The target is a YqcC-like domain-containing protein from an unclassified Halothiobacillus.

Target sequence: MGGAIMASKTPSASELFSLLDEIAHILREIGLNTERPTDAAMASTAPFCFDTLAFHAWLEWVFLPRMQQTIEQERNLAAPCNIAPLAEYQFATYAEPTHHLLALLTELDTQINAYFHLPMENQK

Starting binder sequence: MSLKQRLRKFLLKKLAKIFKKKGVSEQGRRLVVQIVDEYEAFVEEPTDKPIDALVDSIKNMLEEFGVKIDAEKLKKDLKKKLRKLKAQ

Predicted structure:
């Protein structure tokens, strides 16, 4: 009776959920967690809810749940995940220690795109 | 190609011309494309209101990099393209 062989390069859904949970934990740990925004603010049609939410609130209440739901429901992702460049830009003005959070978001881009078989953006 | 993908292609062609003409930095270009990709990933149907919000977000990001665009013209161009694509 043979065991299952998993590809070491393509993450499992369980590994992605763990990474999403770790990002949520770091947000709380460094004090960037928030109270739940209004339903209207979260329903903004602007990308990243730029008009209604701070970036870290969008991450916590819109992006992370949406990504978890996408994976759970086995939906496809229509474009590569590439959140880390915006995160780096936004966090540049934060007083909080965001280096670890940014590293996790960079890893998330890589792992999500591998999971959905999407191309990695050329960083050079 | 889907309707949304064809609209994205048109928008990126328009943006590429703006980036070249206005000399937008590599960081500015990446962030604007990231805004377009967020729209593409999560907007199910391209309609006028999400298009307005998308263009306003692009305008505001470019302004942070010192670049001004005619946002109202870009909105009109995208909506006109959308209507042409729907008529095909």

Every structure and effect described here rests on a computer prediction of the interface, not on measurement.

We begin with p.Leu54Ser in the binder's third helix, where the leucine only grazes target Pro47. This candidate underperforms its parent, the best design so far, by a wide margin in silico. It has no reliable placement on the target. So light a contact hardly explains that, but leucine may support the binder's own core in a way that small, polar serine cannot.

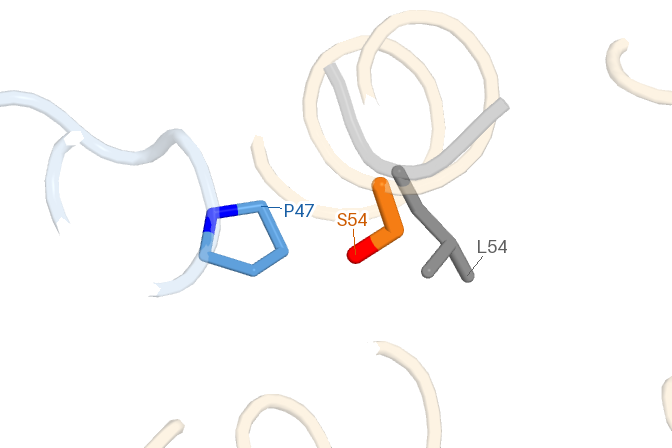
Close-up of p.Leu54Ser with target Pro47, showing the old side chain in gray, the new one in orange and the target in blue. These views use one predicted model apiece and draw its polar contacts as dashes; the discussion ignores those that don't recur across predictions.

Further along that helix, p.Phe65Tyr adds a hydroxyl to a ring that rests against target Tyr89. The modelled interaction gets much weaker, and the complex becomes too uncertain to read. Perhaps the site has no room for anything larger than phenylalanine.

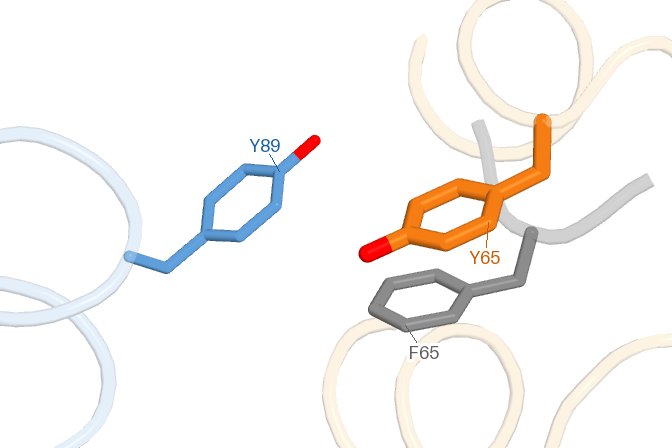
The p.Phe65Tyr substitution beside target Tyr89.

In the binder's second helix, p.Arg30Lys replaces an arginine lying against target Pro85. Predicted binding is essentially unchanged, and the parent stays. Lysine keeps the contact, and binder Gln34 now touches Pro85 too. Either long, positively charged side chain seems to serve.

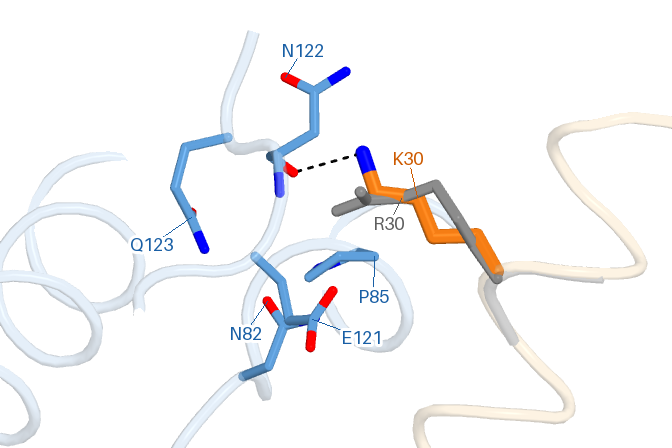
Position 30 in p.Arg30Lys, with target Asn82, Pro85, Glu121, Asn122 and Gln123.

Now consider p.Glu38Tyr, also in the second helix. The glutamate packs against target Pro47 and Phe48 and forms a salt bridge with target Arg66. The candidate is predicted to bind far more weakly, with no trustworthy arrangement of the two proteins. A bulky, neutral ring probably suits this spot less well than a flexible acid.

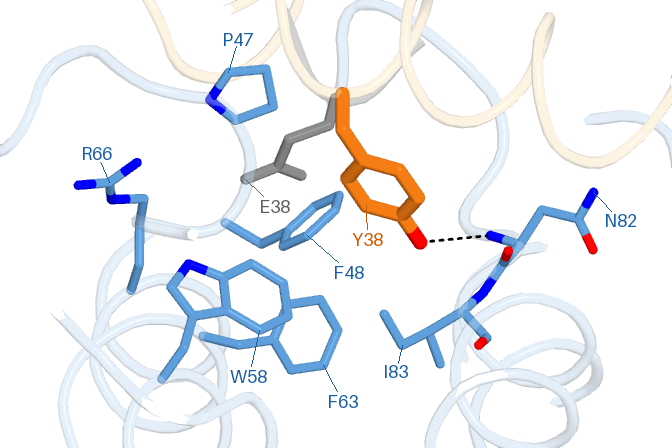
The p.Glu38Tyr site among target Pro47, Phe48, Trp58, Arg66 and their neighbors.

Back in the third helix, p.Ala53Phe puts a ring where a methyl group meets target Ala46. In silico, it underperforms badly, and no convincing complex emerges. The binder probably approaches this target loop too closely to accommodate phenylalanine.

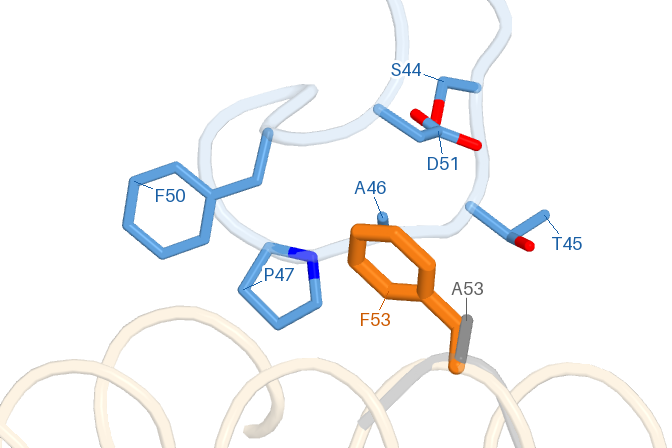
The p.Ala53Phe variant laid onto the parent's pose, near target Thr45, Ala46, Pro47 and Phe50.

With p.Lys49Tyr we move to a binder loop, where the lysine just brushes target Thr45. Here the modelled interaction gets weaker, and the binder's placement is uncertain. That faint original contact offers little explanation.

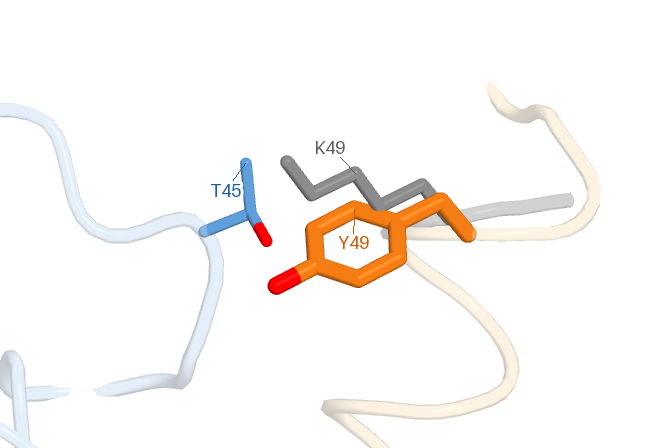
The p.Lys49Tyr substitution next to target Thr45.

The substitution p.Glu38Asp keeps the charge but shortens the side chain that reaches target Pro47, Phe48 and Arg66. Much weaker binding is predicted, without a dependable pose. Charge alone is evidently insufficient. Taken with the tyrosine result, this suggests that glutamate's length and shape matter.

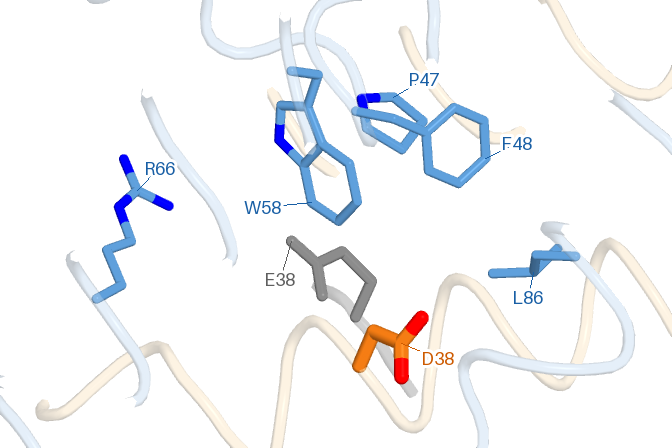
A view of p.Glu38Asp with target Pro47, Phe48, Trp58, Arg66 and Leu86.

In the binder's first helix, p.Lys21Glu reverses the charge of a residue with no consistent target contact. This candidate outperforms the parent in silico and takes its place. The glutamate makes no lasting contact either, so the interface does not explain the gain. An acid might ease repulsion within this lysine-rich helix, but that is conjecture.

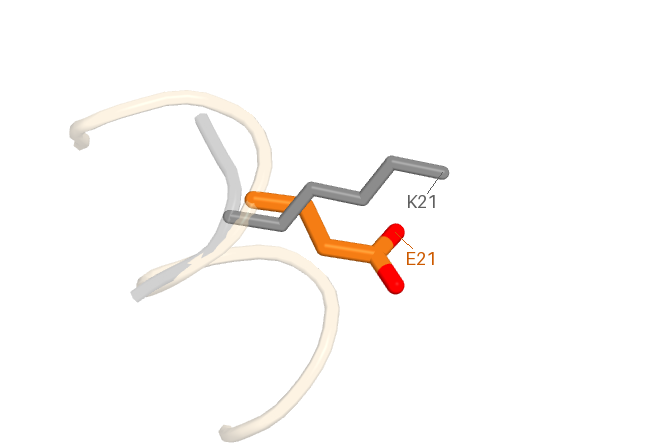
The p.Lys21Glu site, with no target residue close enough to be drawn.

Carrying Glu21 forward, we try p.Phe42Asp in the loop after the second helix, where the ring lies against target Arg66. The modelled interaction weakens sharply, leaving no credible pose. An acid might seem a natural partner for arginine, but aspartate gives up the broad nonpolar surface that this site probably needs.

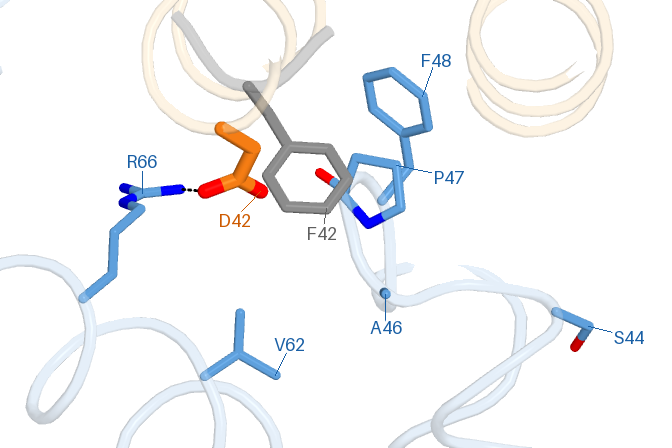
The p.Phe42Asp substitution with target Pro47, Phe48, Val62, Arg66 and nearby residues.

Next door, at the end of the second helix, p.Ala41Leu enlarges a residue that scarcely reaches target Ala78. The candidate is predicted to bind more weakly. Leucine does pack against target Leu77 and Ala79, and binder Gln34 gains contacts with target Phe48 and Ile83. However, binder Glu38 loses its salt bridge to target Arg66. The extra bulk may shift the helix, so new contacts need not mean a better fit.

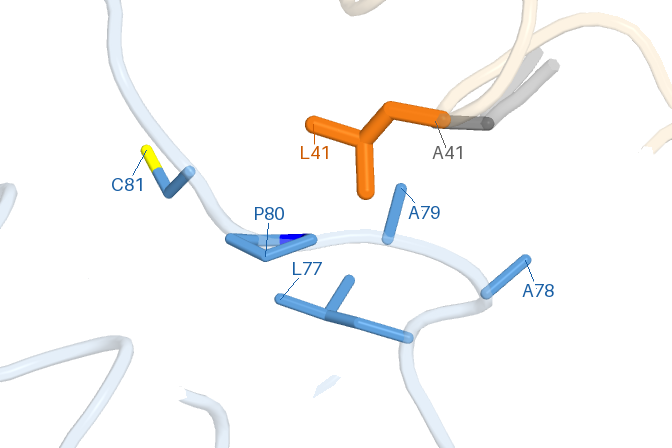
Position 41 in p.Ala41Leu, beside the target stretch from Leu77 to Cys81.

Midway along the second helix, p.Gln34Ser shortens a side chain that hydrogen-bonds to the target backbone at Asn82 and Leu86. The modelled interaction gets much stronger, and this becomes the parent. Serine keeps the bond to Asn82 and sits against target Pro85. Meanwhile, binder Asp37 gains packing and a hydrogen bond with Asn82, and binder Glu38 reaches target Trp58. The smaller polar residue probably lets the helix settle closer, bringing its neighbors into play.

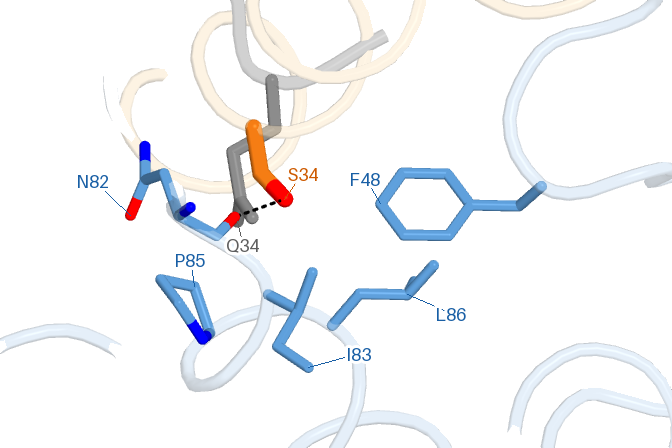
The p.Gln34Ser site with target Phe48, Asn82, Ile83, Pro85 and Leu86.

On this parent, with Glu21 and Ser34, we test p.Glu38Ile. The glutamate now packs against target Pro47, Phe48 and Trp58 and hydrogen-bonds to the Phe48 backbone. The candidate underperforms in silico. Isoleucine touches target Trp58, Asn82 and Ile83, and binder Lys4 picks up target Ala78, but position 38 loses Pro47 and Phe48. Tyrosine, aspartate and isoleucine all lack glutamate's combination of a slender stem and a far-reaching polar tip, which may be what this site requires.

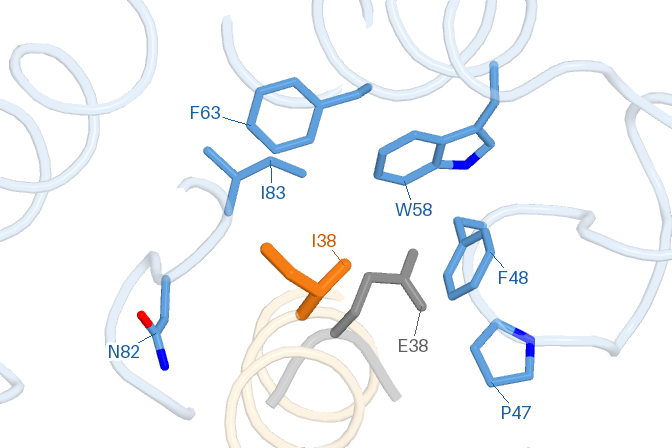
The p.Glu38Ile substitution among target Pro47, Phe48, Trp58, Phe63, Asn82 and Ile83.

In the third helix, p.Glu64Trp replaces a glutamate that both leans on target Tyr89 and hydrogen-bonds to it. Predicted binding is far weaker, and the complex cannot be placed with confidence. Tryptophan cannot accept a hydrogen bond as glutamate does, and its bulk may add to the cost.

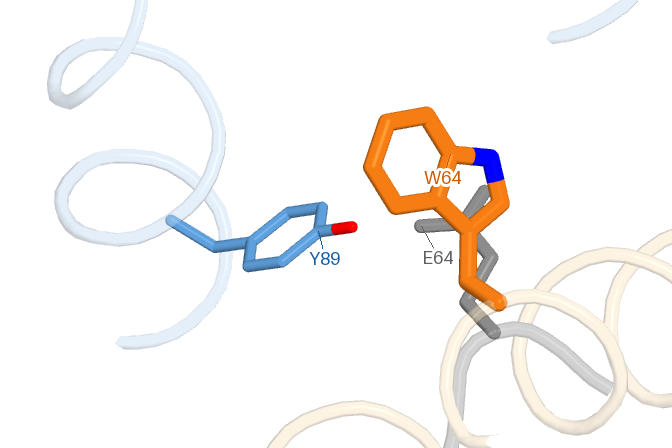
A view of p.Glu64Trp beside target Tyr89.

One residue on, p.Phe65Trp enlarges the ring that meets target Tyr89. This candidate falls far behind the parent in silico. Tryptophan still packs against Tyr89, but binder Phe42 loses its contact with target Phe63 elsewhere. Both tyrosine and tryptophan add size and polarity at position 65, so the site appears to prefer a compact, wholly nonpolar ring.

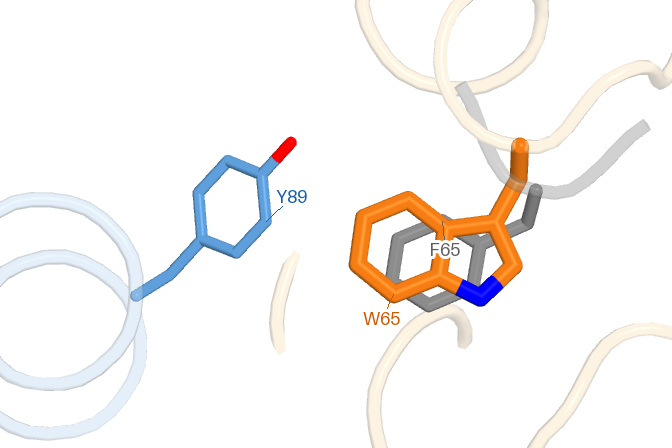
Position 65 in p.Phe65Trp, with target Tyr89.

Returning to the second helix, p.Leu31Val trims a side chain nestled against target Pro85, Leu86 and Tyr89. The modelled interaction stays about level, so we keep the parent. Valine retains Leu86 and Tyr89 but gives up Pro85. Binder Arg30 now packs against that proline and forms a salt bridge with target Glu88, while binder Met61 reaches target Phe50. These adjustments may offset the smaller side chain.

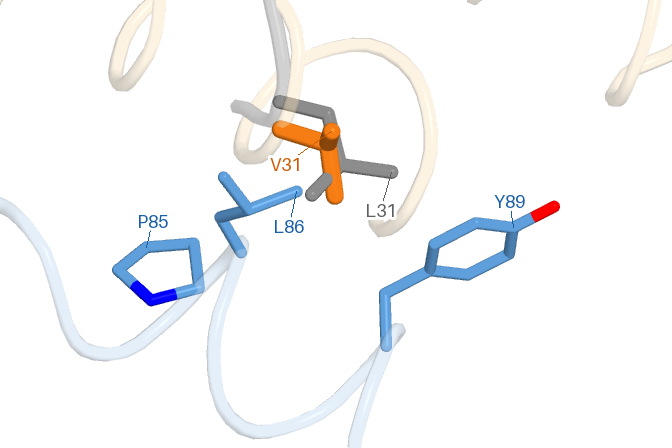
The p.Leu31Val substitution with target Pro85, Leu86 and Tyr89.

Near the end of that helix, p.Glu40Phe exchanges an acid lying against target Ala78 and Ala79 for an aromatic ring. The candidate is predicted to bind more tightly and becomes the parent. Curiously, phenylalanine only skims those alanines. The new packing comes from the binder's first helix, with Lys4 and Gln5 against target Ala78, and Arg8 against target Ala79. The benefit may therefore be indirect, through how that helix meets the target loop.

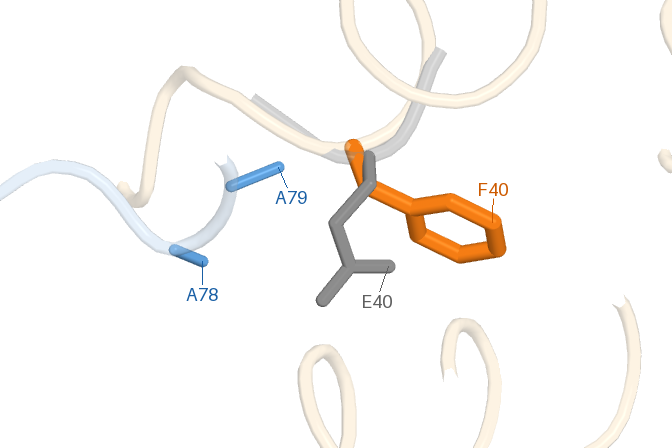
The p.Glu40Phe site beside target Ala78 and Ala79.

With Phe40 carried forward, p.Glu26Met alters the start of the second helix, where the glutamate has only a glancing contact with target Gln123. It performs about as well as the parent in silico and is not retained. Methionine finds no stable partner on the target, suggesting that this peripheral position contributes little.

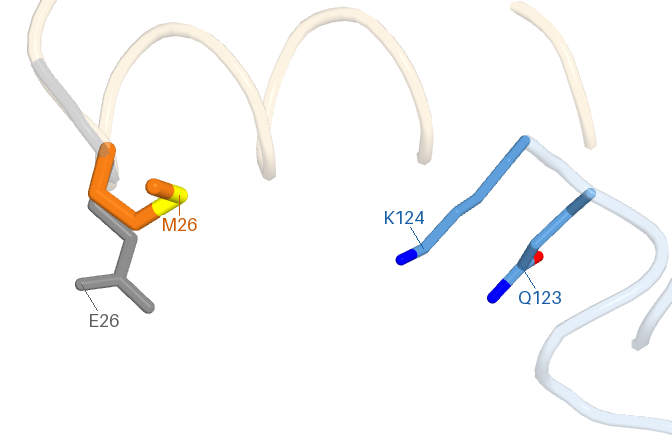
A view of p.Glu26Met with target Gln123 and Lys124.

The best design overall thus combines p.Lys21Glu, p.Gln34Ser and p.Glu40Phe. It is predicted to bind far more tightly than the starting binder, with a confidently modelled interface.

Final binder sequence: MSLKQRLRKFLLKKLAKIFKEKGVSEQGRRLVVSIVDEYFAFVEEPTDKPIDALVDSIKNMLEEFGVKIDAEKLKKDLKKKLRKLKAQ

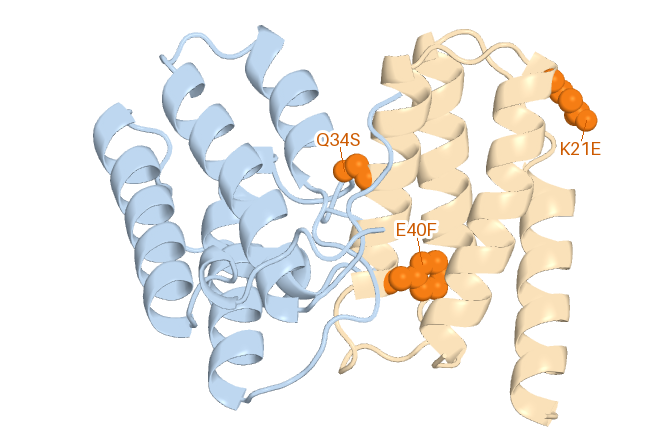
The whole final complex, with the target in pale blue, the binder in pale orange and the side chains that differ from the start as orange spheres.

So what does this target want? The predictions favor a second helix that lies close against it, with a small polar serine at binder position 34 and Asp37 beside it, both hydrogen-bonding to target Asn82. They favor glutamate at 38, packed against target Pro47, Phe48 and Trp58 and bonded to the Phe48 backbone. Binder Ile35, never varied here, adds nonpolar packing against target Pro47, Phe48 and Phe50.

On one flank, the predictions favor phenylalanine at binder position 42, against target Phe63, Arg66, Met67 and Leu77, and phenylalanine over glutamate at 40. On the other, target Tyr89 is best served by a hydrogen-bonding glutamate at 64 and phenylalanine at 65, supported by binder Leu31 and Met61. There is some latitude for lysine at 30, valine at 31 or methionine at 26, and glutamate is favored at 21, away from the interface.

The predictions argue against added bulk at binder positions 41, 53, 64 and 65, against replacing Glu38 even with aspartate, and against an acid at 42. They also favor keeping binder Leu54 and Lys49, however little those residues touch the target.